A nanobody against an HNH domain-containing protein from Bacteroidota

The surface this nanobody covers is mostly helical. It presents a proline, a methionine and aromatic side chains interspersed with glutamates, with loops at its border and basic residues contributed by a helix near the N-terminus. It belongs to an HNH domain-containing protein from Bacteroidota, and the sequence shown may be just one domain of that protein. All structures and binding effects described here are computed, and none has been measured.

Target sequence: MSISTEVKRKLWASSGGYCGKPDCHADLFPFFESGEITNIEELAHIIGQRENGPRGKNNLPISQRDEFENIILLCPTCHTTIDKNPQLFPNDTIKQWKKNHVESIKNLFHAPKFDSRKEAAKYLRLLFAENKAIFDKYGPYSENAKTKPMETEFMWEKLSIQKLLPNNRKIESTVEQNQELLRDNEFGLFIEFKLHRAGFEYNKISGDVNSTVPTFPIDFENIFQ

Starting nanobody: QVQLQESGGGLVQAGGSLRLSCAASGSSISRYYMDWDRQAPGKQRELVATITRLGWIYYADSVKGRFTISRDNAKNTVYLQMNSLKPEDTAVYYCNAGKRDDDGSIENYWGQGTQVTVSS

This is the structural model for those sequences.
């Protein structure tokens, strides 16, 4: 048995691209000196995949151990640590780590309210910059997509789900929370962005290659500026 | 597992055109990146063109501007439109379906090939 594509995509979306161990939270896509991003995530079974493996003695049927609820995303160091020390890391502890991590990622969408357009723009700048860096390096029009399309598409899919989707949700909630700061010409841009965000998210979560994604609105990255 | 069957090869004069088809069965090609490779007598097999699951395309320098890869997921078929053919395009053309698993391993499935012969 193996972990299904649907379960993997759910795990990617819920992890936010970070290790689920509370004292770690390592970025699962670290940069190297070459400017390359590497995927180091590991899909760790909470109840061991086999009965003779770490934490494997449990009433959960083997056929259910590859389900979303029994898997946590970890960096290699943390995955090795829990599997080599199962008595120190019992099932219930790791399940609570996953619950807390998923809740923390959901809480990233609680957007601050700002008194000025300048403060709102400053807050959004890092989110837009990260999205642009990923898009430029790994997106469909990148130099990498032209020269090594299979490897680049693999990274684009993972980074889209684990970084772009949460960043876009945070951008949306921040503009929503600060709507009174929008100029008249910015309301249309924001509506277009919301359509883009929803369509892009559907495209990446469903895996439906035939779905269309509304175009990212030109100049939206300059909202509040 | 996916099974691939190439068709559309044949004899054509230099400057002419052919359209190769690769029909898949057993699984949807929507889950695979698809390649066309070719092998001329006495030469190593070479990558000609790639189209990924998302439609990202690569061409070898020797065929850029003359060949076009496309996919039709509804018909479970990949195409190679070959225009302005030259005698050096003479080869057996192979279709390949590839998939990268999450652990980084690669699965590949090959067709049996179709002969393209370009006469001067």
């Amino acid at each position: 048995m193996s972990i299904s594509t649907e379960v993997k995509r759910k795990l990617w979306a819920s992890s936010g691209g970070y290790c689920g161990k509370p004292d770690c939270h390592a970025d699962l896509f670290p940069f190297f000196e070459s400017g390359e991003i590497t995927n180091i995530e590991e899909l760790a079974h909470i109840i061991g995949q086999r009965e003779n493996g770490p934490r494997g003695k449990n009433n959960l049927p083997i056929s259910q151990r590859d389900e979303f609820e029994n898997i946590i995303l970890l960096c290699p160091t943390c995955h090795t640590t829990i599997d080599k020390n199962p008595q120190l890391f019992p099932n219930d502890t790791i399940k609570q780590w996953k619950k807390n991590h998923v809740e923390s990622i959901k809480n990233l969408f609680h957007a601050p309210k700002f008194d000025s357009r300048k403060e709102a723009a400053k807050y959004l700048r890092l989110l837009f910059a990260e999205n642009k860096a990923i898009f430029d390096k790994y997106g469909p029009y990148s130099e990498n997509a032209k020269t090594k399309p299979m490897e680049t598409e693999f990274m684009w899919e993972k980074l889209s789900i684990q970084k772009l989707l949460p960043n876009n949700r945070k951008i949306e909630s921040t503009v929503e929370q600060n709507q009174e700061l929008l100029r008249d010409n910015e309301f249309g841009l924001f509506i277009e962005f919301k359509l883009h965000r929803a369509g892009f998210e559907y495209n990446k979560i469903s895996g439906d290659v035939n779905s269309t994604v509304p175009t990212f609105p030109i100049d939206f990255e300059n909202i509040f500026q | 597992q996916v099974q691939l069957q190439e068709s559309g090869g044949g004899l054509v004069q230099a400057g002419g055109s052919l359209r190769l088809s690769c029909a898949a069965s057993g699984s949807s090609i929507s889950r695979y990146y698809m390649d066309w490779d070719r092998q001329a007598p006495g030469k190593q097999r070479e990558l000609v063109a790639t189209i990924t699951r998302l439609g990202w395309i690569y061409y070898a320098d020797s065929v850029k501007g003359r060949f076009t890869i496309s996919r039709d997921n509804a018909k479970n078929t990949v195409y190679l439109q070959m225009n302005s053919l030259k005698p050096e395009d003479t080869a057996v053309y192979y279709c390949n379906a590839g998939k990268r698993d999450d652990d980084g391993s690669i699965e590949n499935y090959w067709g049996q090939g179709t002969q393209v012969t370009v006469s001067s």

Residues are numbered sequentially along each chain, not by an antibody numbering scheme. In the starting model, the binder's CDR2 supplies most of the contacts. Its T50, T52, L54, W56 and Y58 spread over the target stretch from P149 to E157, with W56 also reaching target G139, P140 and A145, and binder R53 forms a salt bridge with target E157. From CDR1, Y33 touches target M150. From CDR3, R100 lies against target F154 and D102 pairs with target K8.

Each trial changes the binder and is compared with the baseline, the best design up to that point. The starting nanobody is the first baseline.

Trial 1. R100Y, in CDR3, is predicted to strengthen binding. The arginine touches only target F154, whereas the tyrosine keeps that contact and extends to M150 and E151. Methionine and phenylalanine are good partners for an aromatic ring, so the likely explanation is that a broad, flat side chain covers this largely nonpolar patch better than a flexible, charged one. Y100 joins the baseline.

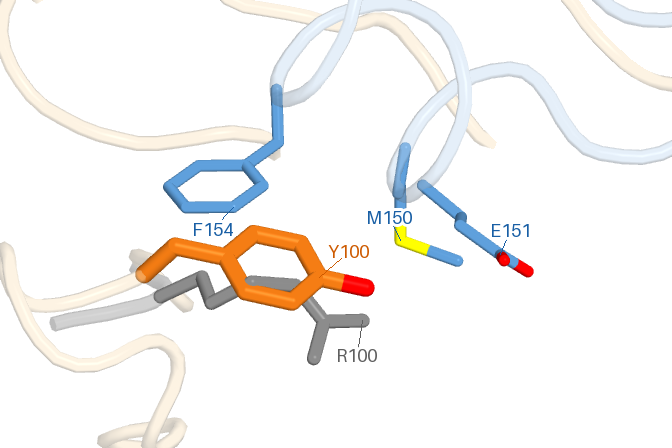
R100Y beside target M150, E151 and F154, with the old side chain in gray, the new one in orange and the target's residues in blue. Only one of the repeated predictions is pictured each time, with dashes for its possible hydrogen bonds; only those that persist from model to model count as bonds in the text.

Trial 2. Y58K, in CDR2, is favored by the calculation. The tyrosine rests against target P149. The lysine also touches that proline, and it reaches T147 and forms a hydrogen bond to its backbone. A lysine can lay its hydrocarbon stem along a surface while its amino group finds a carbonyl. The gain could come from the new bond or from exchanging a rigid ring for a more adaptable chain, and this trial does not separate the two. K58 is carried forward.

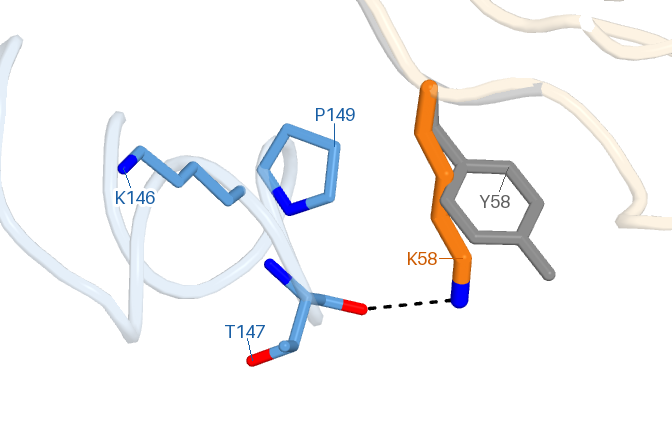
Y58K near target K146, T147 and P149, with the old binder laid onto the new pose.

Trial 3. Y33G in CDR1, T50I in CDR2 and K99E in CDR3 are together predicted to be advantageous. Glycine at 33 gives up most of the tyrosine's contact with target M150. Isoleucine at 50 keeps the threonine's contact with M150 and adds P149. Position 99 has no persistent contact with the target as either lysine or glutamate, and elsewhere the backbone of binder R53 loses a hydrogen bond to target E153. Removing the ring may leave more room around the methionine, and the charge reversal may act indirectly, but no single change can be credited. All three enter the baseline.

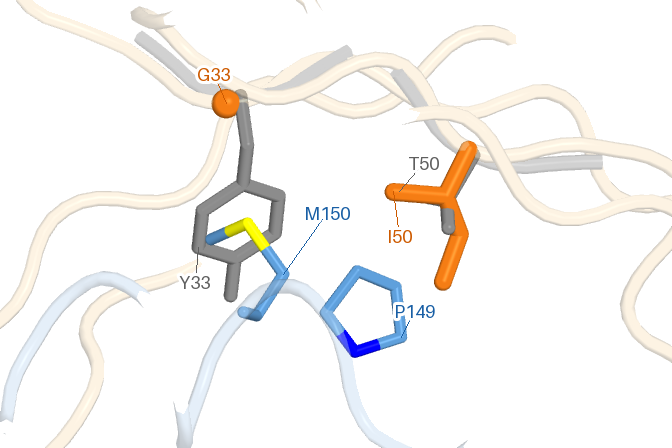
T50I and Y33G with target P149 and M150.

Trial 4. T52M, in CDR2, is predicted to be severely damaging. The threonine fits against target P149, M150 and E153 and forms a hydrogen bond to the glutamate. With methionine, the calculation cannot place the binder reliably, so there are no new contacts to interpret. The old ones suggest a snug site that needs a short, polar side chain: methionine is longer and has no hydroxyl to offer E153. The baseline keeps T52.

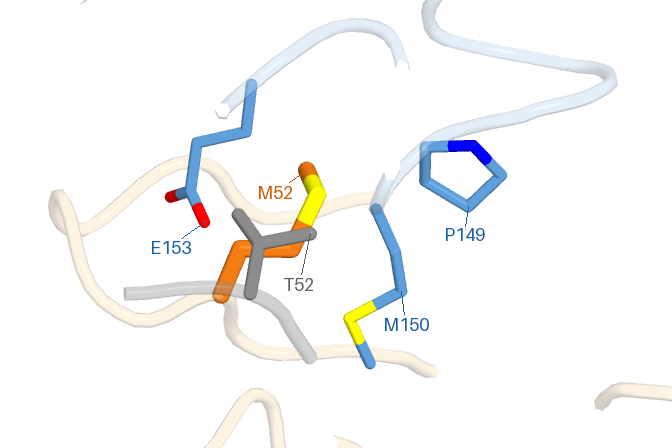
T52M with target P149, M150 and E153.

Trial 5. K58L, in CDR2, leaves predicted binding essentially unchanged. Leucine maintains the contact with target P149 but cannot make the lysine's hydrogen bond to the T147 backbone. That bond therefore appears dispensable, which refines our reading of trial 2. Lysine and leucine both offer the proline an aliphatic surface, and this may suit the site better than the original tyrosine ring. With nothing gained, K58 stays.

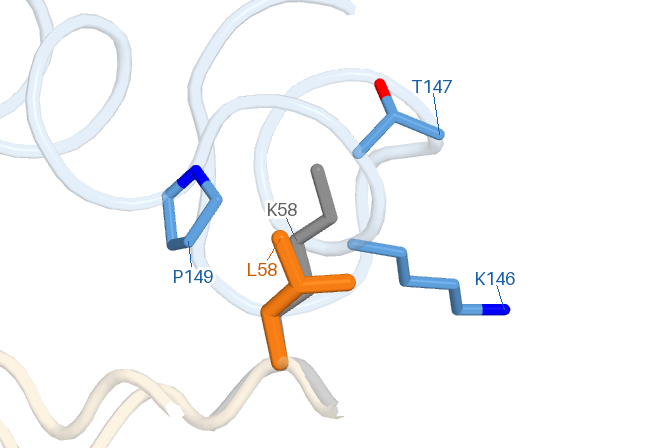
K58L near target K146, T147 and P149.

Trial 6. W56Y in CDR2, combined with G98A and Y100F in CDR3, is strongly disfavored by the calculation. The tryptophan lies between the target's G139–P140 loop and the helical residues A145, P149, T152, E153 and W156. Tyrosine retains most of these contacts and adds a hydrogen bond to the backbone of target Y138, but it no longer reaches W156. Position 98 only grazes target M150 as either glycine or alanine, while F100 keeps M150 and F154 and loses E151. Binder R53 regains its backbone hydrogen bond to E153.

The added hydrogen bonds evidently do not make up for what is lost. The smaller ring at 56 is a plausible cause, although alanine at 98 could also disturb the shape of CDR3. None of these changes is kept.

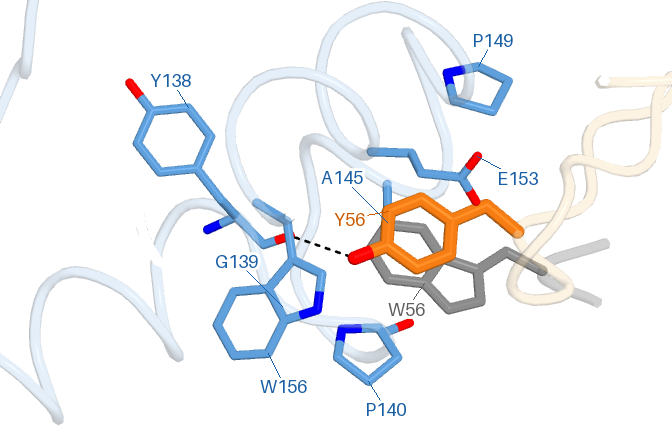
W56Y among target Y138, G139, P140, A145, P149, E153 and W156.

Trial 7. With I50T and W56R in CDR2 and Y100L in CDR3, the nanobody is predicted to bind far worse. In the baseline, I50 touches target P149 and M150, W56 bridges loop and helix, and Y100 covers M150, E151 and F154. The variant yields no trustworthy model of the complex, so we cannot say where the new side chains sit. Removing aromatic rings from two contact patches at once may cost too much nonpolar surface, but the blame cannot be divided here. The baseline stands.

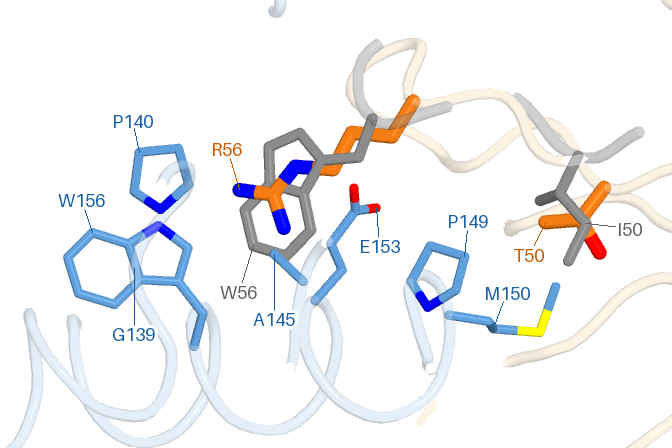
W56R and I50T with target G139, P140, A145, P149, M150, E153 and W156.

Trial 8. D102E, in CDR3, is predicted to be tolerated, with no clear gain or loss. The aspartate lies against target K8 and forms a salt bridge with it. Glutamate has the same charge and is one methylene longer, yet it loses that pairing and only brushes target F154 and K158. The salt bridge thus seems to contribute little, as is common when water competes for both charges. D102 is retained.

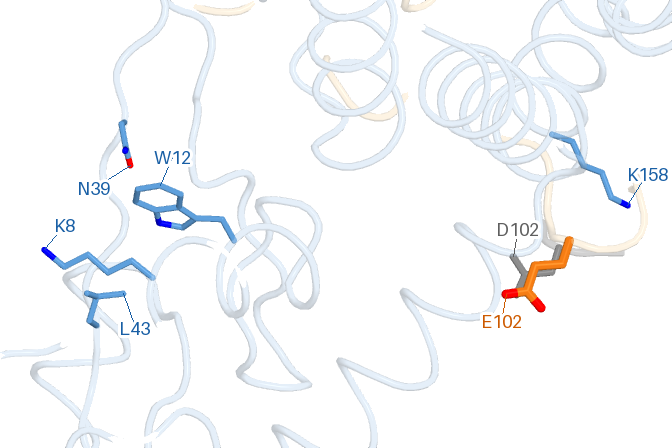
D102E with target K8, W12, N39, L43 and K158.

Trial 9. W56H, in CDR2, is predicted to weaken binding sharply. Of the broad surface that tryptophan covers, histidine lies against only target P140, and it forms a hydrogen bond to E153. The backbone bond from binder R53 to E153 also returns. Because this change comes alone, it shows directly how much the prediction depends on position 56. A small, polar ring apparently cannot span the gap from loop to helix as the indole does, which also makes the loss of W56 a likely contributor in trials 6 and 7. The tryptophan stays.

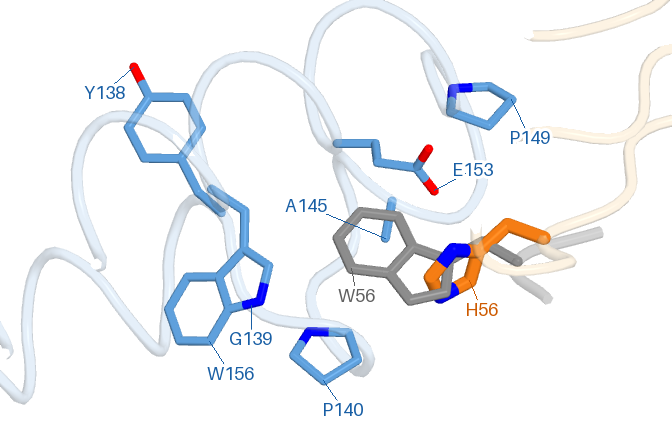
W56H among target Y138, G139, P140, A145, P149, E153 and W156.

Trial 10. D101Y, in CDR3, makes no appreciable difference to predicted binding. Aspartate and tyrosine alike have only a glancing contact with target F154. An aromatic ring seems to add little when its position does not bring it firmly against the target. Binder R53 again recovers its backbone hydrogen bond to E153, without evident benefit. The baseline keeps D101.

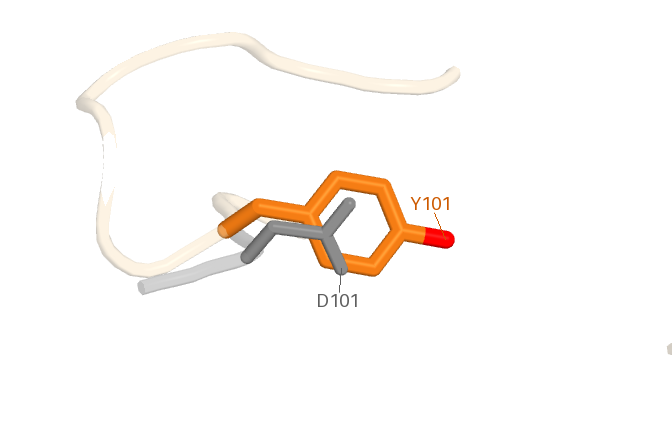
D101Y, with no target residue close enough to be drawn.

Trial 11. L54K, in CDR2, is disfavored by the calculation. The leucine lies along target E153 and E157, and its backbone forms a hydrogen bond to E153. Lysine preserves the interactions with E153 but loses contact with E157, and the salt bridge between binder R53 and E157 disappears too. A positive charge might look attractive beside two glutamates, but the lysine forms no salt bridge of its own. It may instead unsettle the neighboring arginine, while leucine simply covers the glutamates' nonpolar stems. L54 remains.

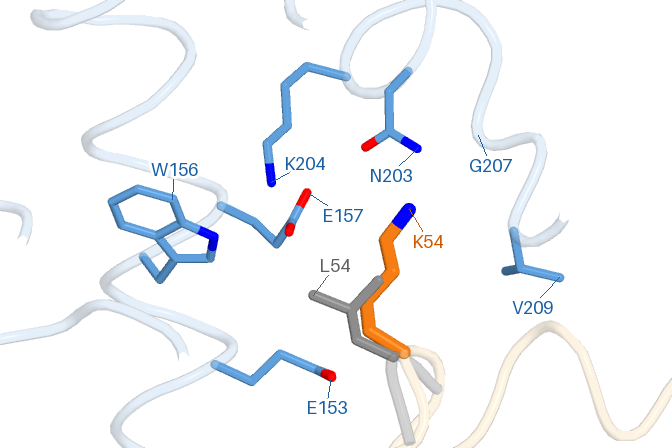
L54K near target E153, W156, E157, K204 and V209.

Trial 12. Y100F, in CDR3, is predicted to bind about as well as the baseline. Phenylalanine touches target M150, E151 and F154, just as tyrosine does. This suggests that the ring, with little help from the hydroxyl, accounts for the improvement in trial 1. It also points to W56Y, G98A or the combination of changes as the source of the loss in trial 6. Y100 is left in place.

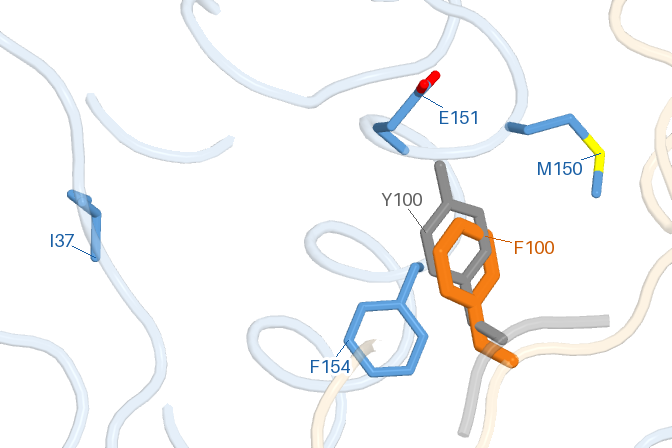
Y100F beside target I37, M150, E151 and F154.

Trial 13. I50T, in CDR2, is neutral in the calculation. This restores the starting residue, which in the present design touches target P149 and M150 as isoleucine does. Both side chains are β-branched, and that shape may matter more than polarity. The gain in trial 3 therefore probably owes more to Y33G, K99E or both, and I50T alone does not explain the loss in trial 7. The baseline retains I50.

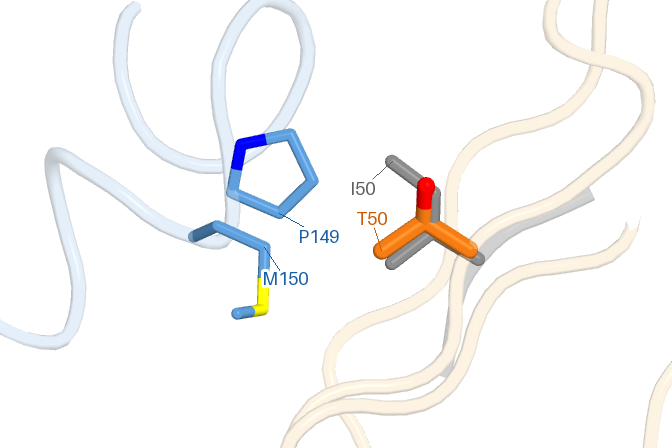
I50T with target P149 and M150.

Trial 14. G33F in CDR1, K58T in CDR2 and D102Q in CDR3 are jointly predicted to be highly damaging. Phenylalanine at 33 restores a full contact with target M150. Threonine at 58 loses P149 and forms a hydrogen bond to the backbone of target K146 in place of T147. Glutamine at 102 gives up the K8 salt bridge and only skims F154. Since trial 8 loses that bridge without penalty, crowding at 33 and the uncovered proline are more natural suspects, but neither is isolated, and the loss of charge at 102 could also matter. The changes are discarded.

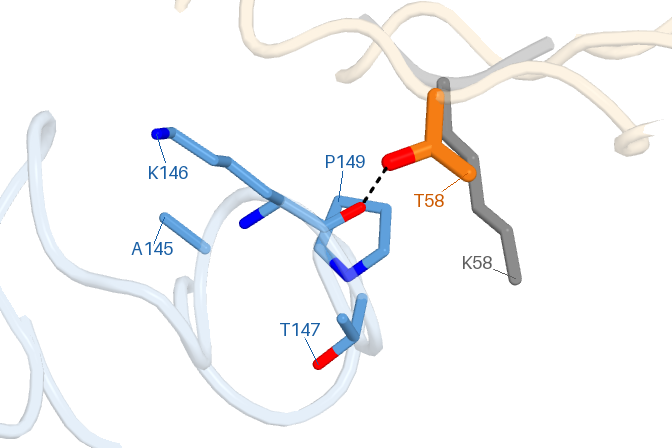
K58T near target A145, K146, T147 and P149.

Trial 15. I50V, in CDR2, is predicted to be tolerated and ranks about level with the baseline. Valine, one carbon smaller, keeps the contact with target M150 and loses P149. The R53 backbone hydrogen bond to E153 reappears, but it occurs in both neutral and much poorer variants and is a weak guide to outcome. Isoleucine, threonine and valine all serve at 50, suggesting that a modest branched side chain against M150 is enough. I50 stays.

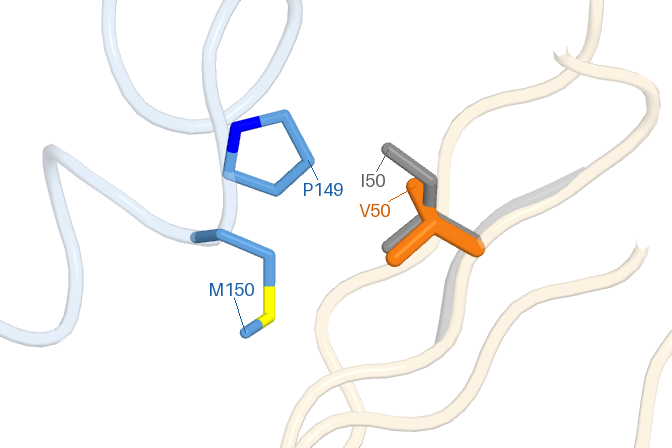
I50V with target P149 and M150.

The best design overall is the one reached in trial 3, carrying Y33G, T50I, Y58K, K99E and R100Y. It is predicted to bind far better than the starting nanobody, and its interface is modelled with confidence.

Final nanobody: QVQLQESGGGLVQAGGSLRLSCAASGSSISRYGMDWDRQAPGKQRELVAIITRLGWIKYADSVKGRFTISRDNAKNTVYLQMNSLKPEDTAVYYCNAGEYDDDGSIENYWGQGTQVTVSS

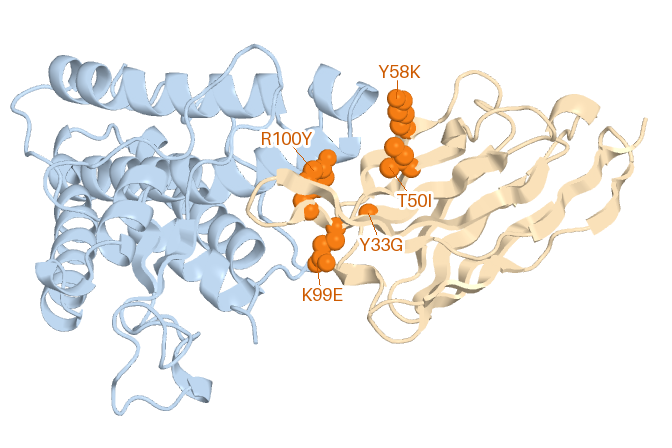
The whole final complex, with the target in pale blue, the binder in pale orange and the side chains that differ from the start as orange spheres.

Against this target, the predictions favor a binder that closely covers the helical surface from P149 to E157 and the neighboring loop. CDR2 carries most of that interface. It does best with tryptophan at 56 spanning target P140 to W156, a small threonine at 52 bonded to target E153, and leucine at 54 beside an R53 that pairs with target E157. In CDR3, position 100 wants an aromatic ring, tyrosine or phenylalanine, over target M150 and F154.

There is more latitude at binder position 58, where lysine or leucine can meet target P149, and at 50, where a β-branched residue suffices. G33 and E99 belong to the favored design, though their separate contributions are unresolved. Positions 101 and 102 each accept the single substitution tried. The predictions argue against a smaller ring at 56, a long nonpolar side chain at 52 and a lysine at 54, and against trading broad, close contact for an extra hydrogen bond.